User: I want to understand the face of a PilZ domain-containing protein from Bacillaceae that a nanobody covers. Here are the two starting chains.
Target: MYYKRNESYRFVFHQPVAGKLTRSETYSKVTTDVEVLDVSNQGAKLFCPNTVNLKKHTNIFLSFRLNTALFQAAGVIVWIKKYPRSCELGVHLNTDEEYKESMTRELKQIAKKATKNK
Starting nanobody: QVQLAETGGGLVQPGGARTLSCAASESILRFRLMGWYRQAPGKPRELVAEISQVAFTKYGDSLKGRFTISRDNAANTVNLQMNNLAPEDTALYYCNAAIIRDGKEYDYWGQGTQVTVSS

In silico complex, binder last:
């Protein structure tokens, strides 16, 4: 028996981060360009600037960089909000402690740069 | 109130080139999508090109790779390079910008700039 973890804080990027979202279709893997709007230890909010068919509960693989560090995680689409020419996606990500530690380290650097530039 | 101002239109010879520029009254970093649409007389408005905050692009099907959209965050503009222009490219070209706020999409439109390719 295990206990469900508490949800972590979401870090909202001042400017979106370019990312790639990969999913399996019937005969191929399809990679879609996305913008990462915010992240947490186990999730992300994404913007997709096109109208490709994406469905709730689809298994995905997300890849993006913070500074120079690469972050990659498998996950699932948990919600979709569609707009006339785009969509927003909520994803749950399967992350380990190394991912979470690296994320915390990179987000602290990003937050420090934003404070100094103000 | 967001205001968009198009420049760069005018008369051009067939085979010529033009760059349209769209300046925004607010930082273009606020818009999820910016782009260009065009409308020829008697035809519906159509997508020419659009660009996301991280410069992902999308083009209308009829352009045959002749047009390139770009963003210049320092100049606060979104630009459309048009090459090998033909009479069918004659249209009023509109800048568009979209923001998403509180789960709703809001569109802003410029007044348009005329591009006329002589026949």
């Amino acid at each position: 028996m295990y206990y469900k973890r508490n949800e972590s804080y979401r870090f909202v990027f001042h400017q979106p981060v370019a990312g790639k979202l990969t999913r399996s279709e019937t005969y191929s893997k399809v990679t879609t360009d996305v913008e990462v709007l915010d992240v947490s230890n186990q999730g992300a909010k994404l913007f997709c600037p096109n109208t490709v068919n994406l469905k709730k509960h689809t298994n995905i693989f997300l890849s993006f960089r913070l500074n120079t560090a690469l972050f990659q995680a498998a996950g699932v689409i948990v919600w979709i909000k569609k707009y006339p020419r785009s969509c927003e996606l909520g994803v749950h990500l399967n992350t380990d402690e190394e991912y979470k530690e690296s994320m915390t380290r990179e987000l602290k650097q990003i937050a420090k740069k934003a404070t100094k530039n103000k | 109130q967001v205001q968009l101002a198009e420049t760069g239109g005018g008369l051009v010879q067939p085979g010529g080139a033009r760059t349209l520029s769209c300046a925004a009254s607010e930082s273009i970093l606020r818009f999820r999508l910016m782009g260009w649409y065009r409308q020829a007389p008697g035809k519906p408005r159509e997508l020419v090109a659009e660009i996301s905050q991280v410069a992902f692009t999308k083009y209308g099907d009829s352009l045959k790779g002749r047009f390139t959209i770009s963003r210049d965050n320092a100049a606060n503009t979104v630009n459309l390079q048009m090459n090998n222009l033909a009479p069918e490219d004659t249209a009023l070209y509109y800048c568009n910008a979209a923001i998403i706020r509180d789960g709703k999409e809001y569109d802003y439109w410029g007044q348009g700039t005329q591009v006329t390719v002589s026949s």
What does the covered surface look like?

Model: It is a mixed patch of strands and loops. Ala18, Val34, Phe47, Pro49 and Tyr83 offer nonpolar or aromatic surface, while Glu35, Glu88 and Arg85 add charge. On the nanobody, CDR2 lies along Ala18, Glu35 and Pro49, Arg32 in CDR1 pairs with Glu88, and Glu50, Glu105 and Asp107 all pair with Arg85. The structures and the binding changes here all come from a prediction model; nothing was measured in the lab. A variant predicted to be better becomes the baseline; otherwise its swaps are dropped.

User: Start with Q53G and F56Y in CDR2, plus E105Q in CDR3. What happens?

Model: The variant is predicted to strengthen binding greatly, and all three swaps carry forward. Gly53 gives up the side-chain contact with the target's Pro16 but keeps its backbone hydrogen bond to Glu35. Tyr56 holds all of Phe56's packing, from Ala18 to Pro49, and its side chain adds hydrogen bonds to the backbone of Gly19 and Val34. Gln105 loses the salt bridge with Arg85 yet packs on Tyr83 and Pro84. Tyrosine probably suits a spot that is both greasy and polar, though the three swaps aren't separated.

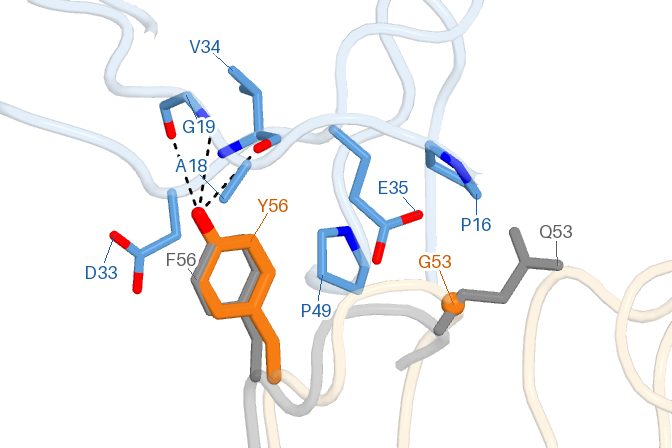
F56Y and Q53G near target residues Ala18, Val34, Glu35 and Pro49, with the old side chains gray, the new ones orange and the target blue. Throughout, dashed lines are the polar contacts of just the one model drawn; some don't hold up in repeat predictions, and the text doesn't count them.

User: From that baseline, try R32F in CDR1, S52A in CDR2 and N96H in CDR3.

Model: Binding is predicted to weaken sharply, so the baseline stays. Arg32 packs on Phe47 and pairs with Glu88, although Lys45 is a like charge nearby. Ser52 hydrogen-bonds to Glu35, and Asn96 to Arg85. The model can't place this variant reliably, so there are no new contacts to read. One likely factor is that phenylalanine has no charge to offer Glu88.

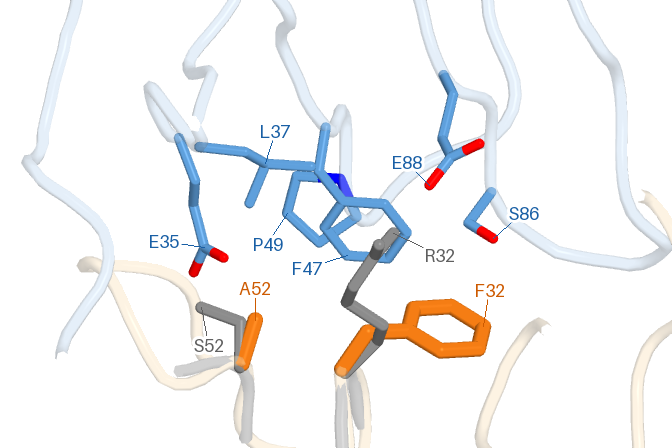
R32F and S52A laid onto the earlier design's pose, near target residues Glu35, Phe47, Pro49 and Glu88.

User: What about V54A and A55S in CDR2, with A98V in CDR3?

Model: The predicted effect is positive, a plain gain, and these swaps join the baseline. Ala54 loses Val54's contacts with Pro16 and Val17 but keeps Ala18, Glu35 and the backbone hydrogen bond to Glu35. Ser55 and Val98 only graze Glu35 and Arg85. The new contacts appear elsewhere: Arg32 reaches Leu37, while Gly53, through its backbone, and Asn73 in the framework both hydrogen-bond to Gln15. A smaller residue at 54 may suit this surface, but the trio can't show which swap matters.

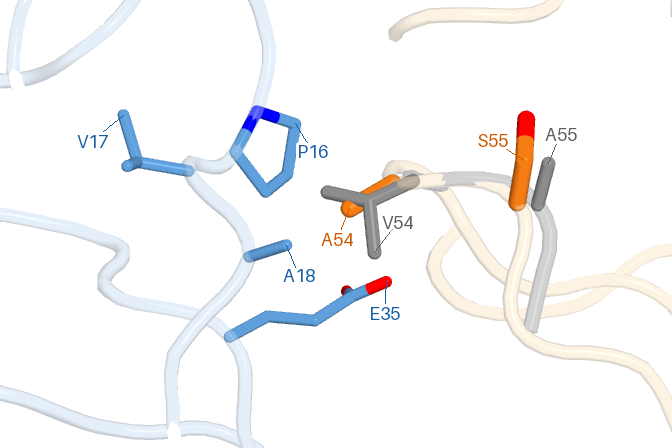
V54A and A55S near target residues Pro16, Val17, Ala18 and Glu35.

User: Now G53V in CDR2 with I100Y and G103N in CDR3. Does a bigger aromatic at 100 help?

Model: Not in this company: the modelled interaction gets much weaker, and the baseline is kept. Gly53 makes backbone hydrogen bonds to Gln15 and Glu35, Ile100 packs on Phe47 and Tyr83, and Gly103 just brushes Lys81 and Tyr83. No trustworthy pose emerges for the variant, so the cause is open. Added bulk at all three positions is a possible problem.

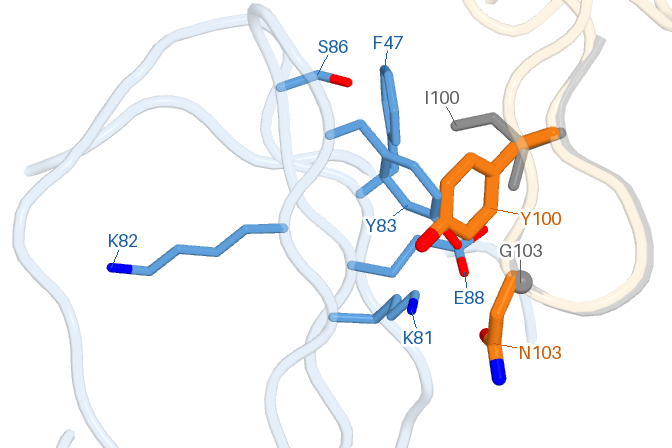
I100Y and G103N laid onto the earlier design's pose, near target residues Phe47, Lys81, Tyr83 and Glu88.

User: And A54N, G103V and D107W?

Model: This variant is predicted to diminish binding by a large margin, leaving the baseline as it was. Ala54 sits against Ala18 and Glu35, and Asp107 in CDR3 forms a salt bridge with Arg85. The new arrangement is too uncertain to interpret. Still, tryptophan is uncharged, so it can't replace aspartate's pairing with Arg85, which may be part of the cost.

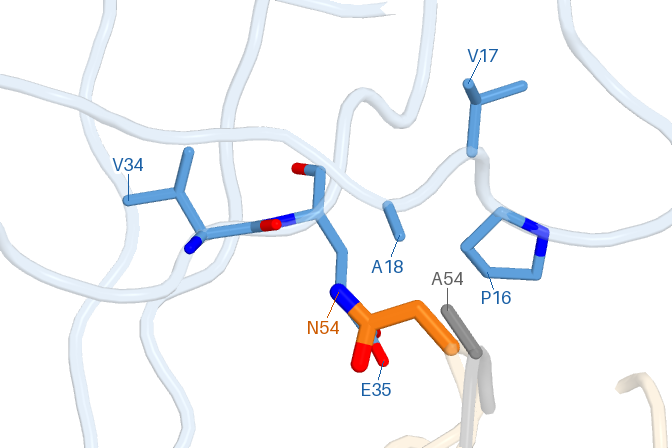
A54N laid onto the earlier design's pose, near target residues Val17, Ala18 and Glu35.

User: Next, R32P, Y56N and D107G.

Model: The predicted effect is strongly negative, so none of these is kept. Pro32 still touches Phe47 but loses Leu37 and the salt bridge with Glu88. Asn56 keeps only a hydrogen bond to Glu35, where Tyr56 packs broadly and bonds to the backbone of Gly19 and Val34. Gly107 has no steady contact in place of the Arg85 salt bridge. Lost charge pairing and lost aromatic surface both fit the result, but their shares are unknown.

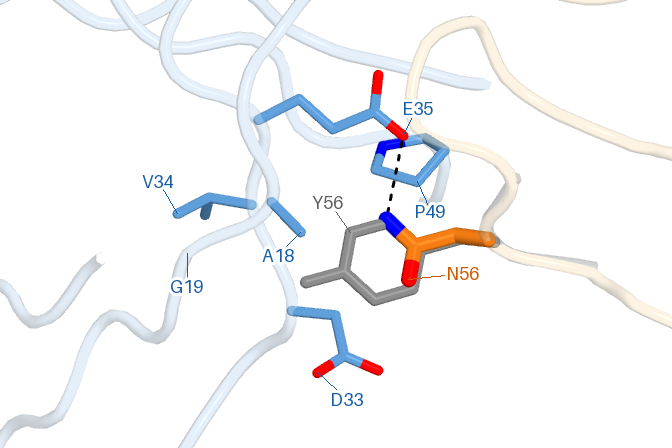
Y56N near target residues Ala18, Val34, Glu35 and Pro49.

User: Could more acid in CDR3 help? Take N96D and G103D, with D107T.

Model: The modelled interaction gets weaker, a plain loss, and the baseline holds. Asp96 turns a hydrogen bond with Arg85 into a salt bridge, and Asp103 forms one with Lys81. But Asp103 also sits near the like-charged Glu88, and Thr107 drops the salt bridge with Arg85. Contacts by Leu33 and Glu50 with Arg85 and by Asn73 with Gln15 go too. The new charge pairs apparently don't make up for the losses.

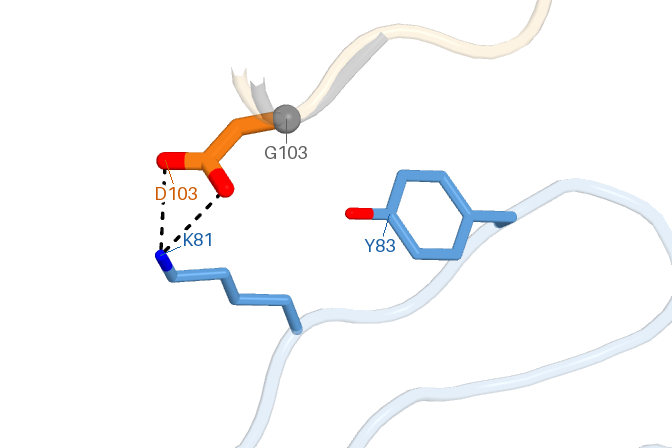
G103D near target residues Lys81 and Tyr83.

User: Then A54L, N96H and G103S?

Model: Binding is predicted to drop heavily, and the baseline is unchanged. Ala54 packs on Ala18 and Glu35, Asn96 hydrogen-bonds to Arg85, and Gly103 makes only slight contact. The variant's pose isn't dependable, so the contacts can't explain the fall. Leucine's extra size at 54 is one candidate.

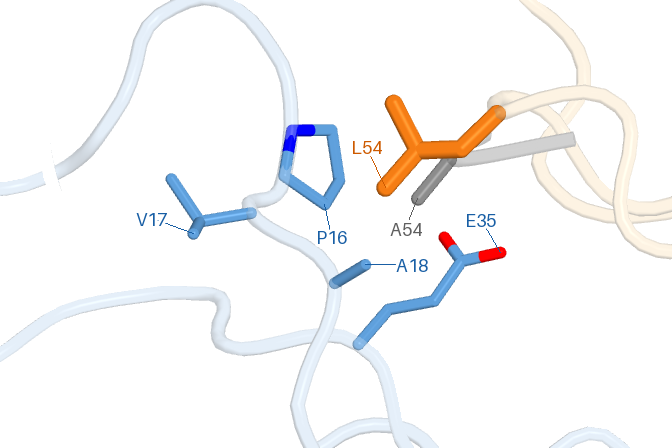
A54L near target residues Pro16, Val17, Ala18 and Glu35.

User: What do V98I, I100S and K104D do, all in CDR3?

Model: They are predicted to weaken binding, plainly though not drastically, and aren't carried on. Ile98 now packs on Arg85, and Asp104 gains a salt bridge with Lys81. Ser100, however, trades packing on Phe47 and Tyr83 for a hydrogen bond to Glu88. That small polar side chain is probably a poor match for two aromatic rings, even with new polar contacts nearby.

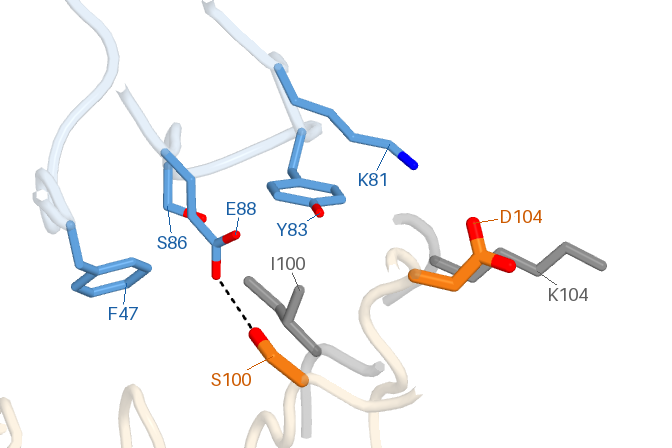
I100S and K104D near target residues Phe47, Lys81, Tyr83 and Glu88.

User: Let's move to CDR1: L29F and L33G, together with D107Y in CDR3.

Model: The predicted effect is negative, and large; the baseline remains. Leu29 packs on Gln15, Leu33 on Phe47 and Arg85, and Asp107 pairs with Arg85. The model gives no pose worth reading for the variant. Glycine has no side chain to cover Phe47, and tyrosine lacks aspartate's charge, so either could contribute.

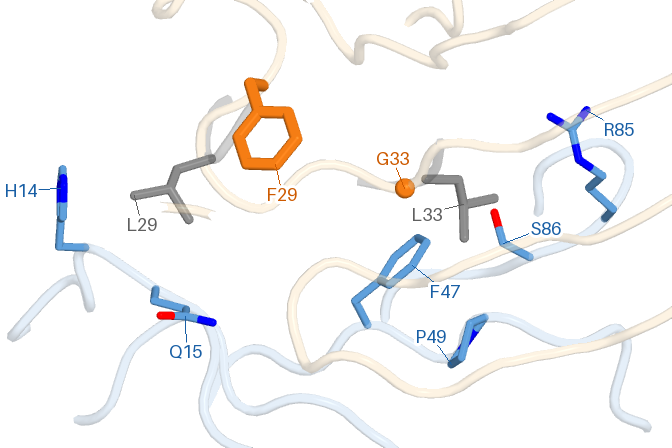
L33G and L29F laid onto the earlier design's pose, near target residues Gln15, Phe47, Pro49 and Arg85.

User: How about R32M, Y56L and K58T?

Model: That variant is predicted to weaken binding severely, so its swaps are dropped. Arg32 supplies the Glu88 salt bridge, Tyr56 combines packing with hydrogen bonds, and Lys58 in CDR2 only skims Pro49, Asn50 and Arg85. With the new pose unclear, the inference rests on chemistry: methionine can't pair with Glu88, and leucine can't hydrogen-bond through its side chain.

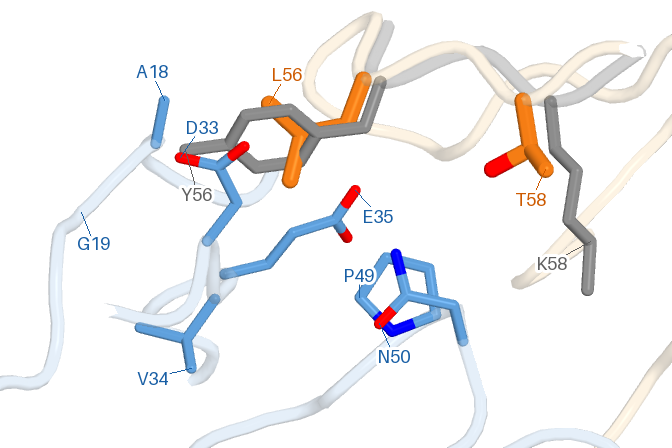
Y56L and K58T near target residues Ala18, Val34, Glu35 and Asn50.

User: S55D, N96R and G103Y?

Model: Predicted binding stays about level, so the baseline isn't replaced. Asp55 still just grazes Glu35. Arg96 loses the hydrogen bond to Arg85, as might be expected of two like charges, and Glu50 loses its contacts with Arg85, including the salt bridge. Meanwhile Tyr103 packs on Trp79 and Lys81. The gain may offset the losses, but the variant doesn't isolate it.

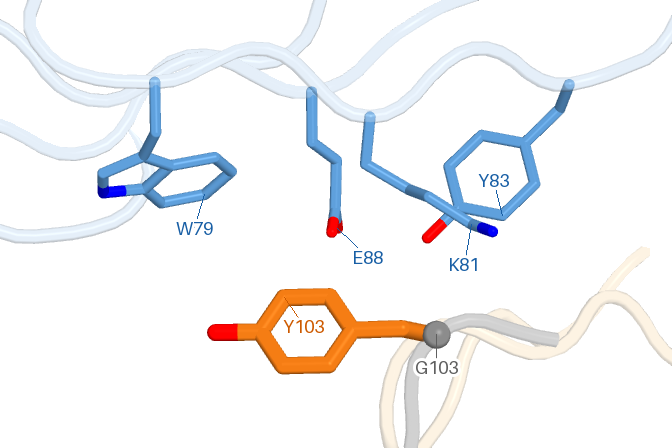
G103Y near target residues Trp79, Lys81 and Tyr83.

User: Try L29H, A54F and Y56R.

Model: The modelled interaction gets far weaker, and the baseline stands. The swaps replace Leu29 at Gln15, the compact Ala54 at Ala18 and Glu35, and Tyr56 across the strand surface. No new contacts can be trusted. Arginine would bring charge to a largely nonpolar area, a plausible but unproven cost.

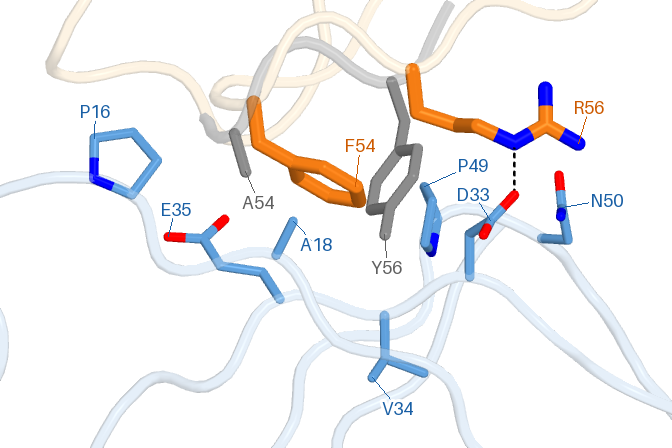
Y56R and A54F near target residues Ala18, Val34, Glu35 and Pro49.

User: And S52P, A54W and N96Q?

Model: Binding is predicted to suffer a large loss, and the baseline is retained. Ser52 hydrogen-bonds to Glu35 and packs on Pro49, Ala54 lies beside it in CDR2, and Asn96 hydrogen-bonds to Arg85. The variant's pose is unreliable. Proline's side chain can't form serine's hydrogen bond, and tryptophan is much larger than alanine; the data don't separate these effects.

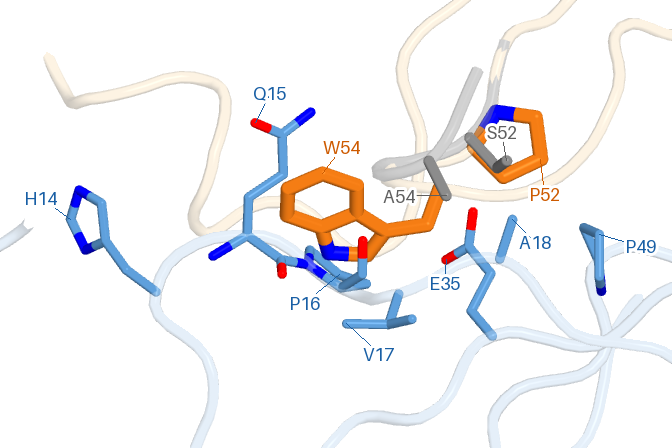
A54W and S52P laid onto the earlier design's pose, near target residues Pro16, Ala18, Glu35 and Pro49.

User: Does methionine work at 56? Take Y56M with K58D and I100T.

Model: This combination is predicted to diminish binding strongly, so it goes no further. Met56 still packs on Asp33, Val34, Glu35 and Pro49, but loses Ala18 and both backbone hydrogen bonds. Asp58 merely skims Asn50, and Thr100 keeps Tyr83 but not Phe47. Flexible, greasy methionine likely replaces only part of what tyrosine does.

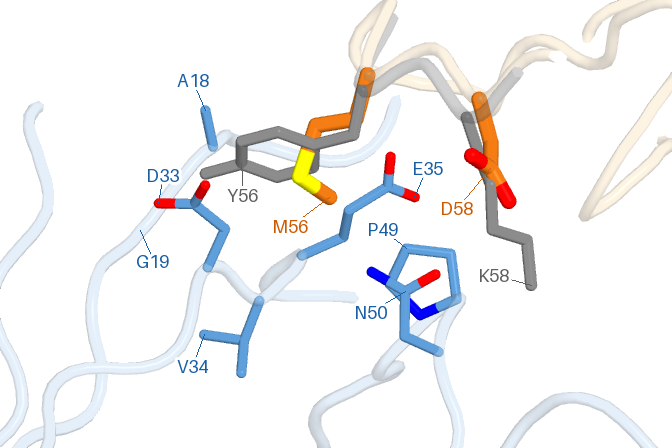
Y56M and K58D near target residues Ala18, Val34, Glu35 and Asn50.

User: Then Y56M with S52Q and D107Y instead?

Model: The predicted effect is again strongly negative, and the baseline doesn't change. Ser52's bond to Glu35, Tyr56's mixed contacts and Asp107's salt bridge with Arg85 are all put at risk. The model settles on no clear pose, so what replaces them is unknown. Losing the negative charge opposite Arg85 is one reasonable suspect.

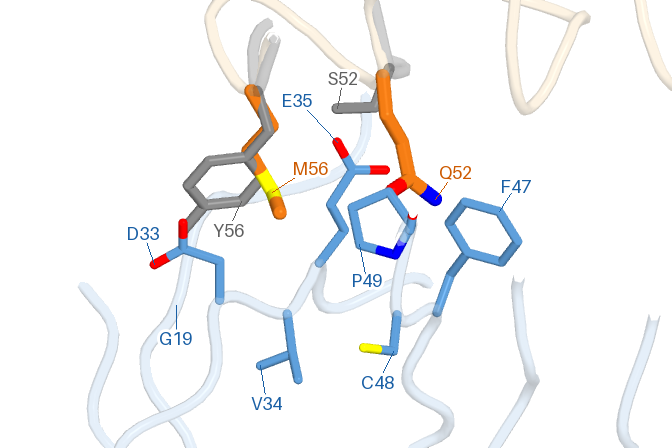
Y56M and S52Q laid onto the earlier design's pose, near target residues Val34, Glu35, Phe47 and Pro49.

User: L29Q, S55V and Y56I?

Model: Binding is predicted to weaken, a plain loss, so these are set aside. Gln29 still packs on Gln15, and Val55 grazes Glu35 as serine does. Ile56 keeps Asp33, Val34 and Pro49 but loses Ala18, Glu35 and the backbone hydrogen bonds. Isoleucine's lack of a polar group is a likely part of the cost.

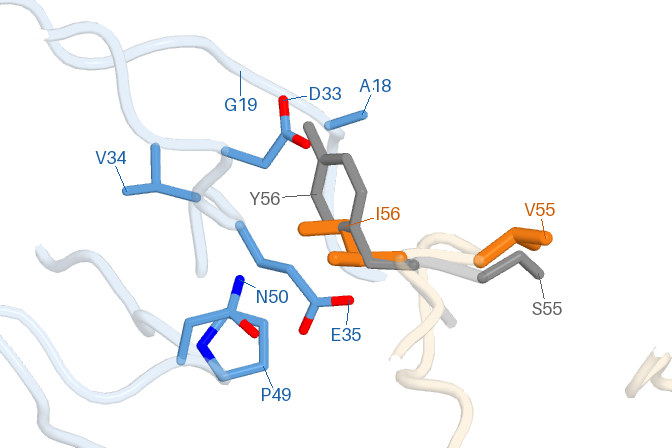
Y56I and S55V near target residues Ala18, Val34, Glu35 and Pro49.

User: And L29S, G53H and A54M?

Model: The variant is predicted to weaken binding greatly, and the baseline survives intact. Leu29 packs on Gln15, Gly53 makes backbone hydrogen bonds to Gln15 and Glu35, and Ala54 packs on Ala18 and Glu35. The new pose is too doubtful to explain the drop. Larger side chains at 53 and 54 may fit poorly here.

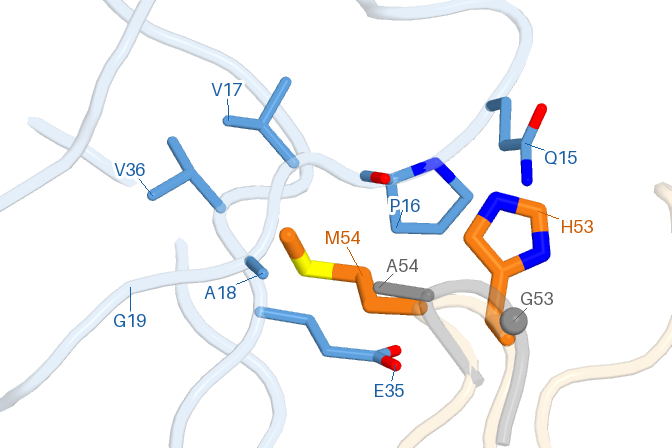
A54M and G53H laid onto the earlier design's pose, near target residues Gln15, Pro16, Ala18 and Glu35.

User: So which design comes out on top?

Model: The best is the baseline carrying Q53G, F56Y, E105Q, V54A, A55S and A98V. It is predicted to bind far more strongly than the start, with a confidently modelled interface, though whether it really binds is unknown.
Best design: QVQLAETGGGLVQPGGARTLSCAASESILRFRLMGWYRQAPGKPRELVAEISGASYTKYGDSLKGRFTISRDNAANTVNLQMNNLAPEDTALYYCNAVIIRDGKQYDYWGQGTQVTVSS

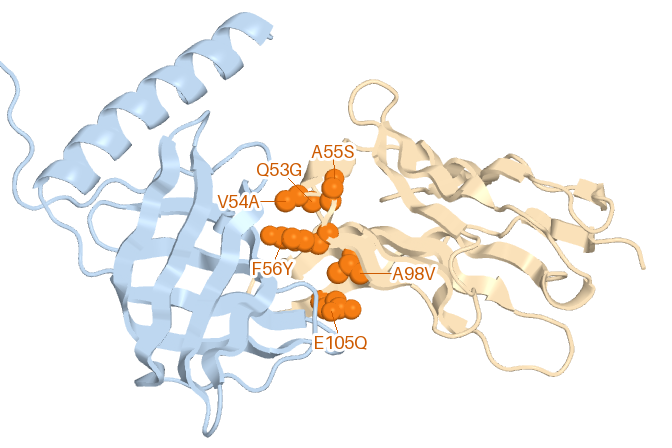
The whole final complex, with the target pale blue, the nanobody pale orange and the side chains changed from the start shown as orange spheres.

User: What does this target want from a binder?

Model: The predictions favor tyrosine at 56, where an aromatic ring covers Ala18, Val34 and Pro49 while its polar group reaches the backbone. Asn, Leu, Arg, Met and Ile all appear there only in weaker variants. They also favor small residues at 53 and 54, next to Gln15, Ala18 and Glu35, and serine at 52.

For charge, keep Arg32 facing Glu88 and Asp107 facing Arg85; every variant replacing either is predicted to be worse. Glu50 also pairs with Arg85, but was never swapped. At 100, greasy isoleucine suits Phe47 and Tyr83 better, it seems, than the Tyr, Ser or Thr tried. Leucine at 29 and 33 looks worth keeping.

Position 96 is less clear: asparagine bonds to Arg85, yet arginine appears in a variant that breaks even. Position 103 touches little, and tyrosine there deserves a test alone. Avoid bulk at 53 and 54, and avoid trading away the charges at 32 and 107. Since swaps came in threes, these are leanings, not proof for any single residue.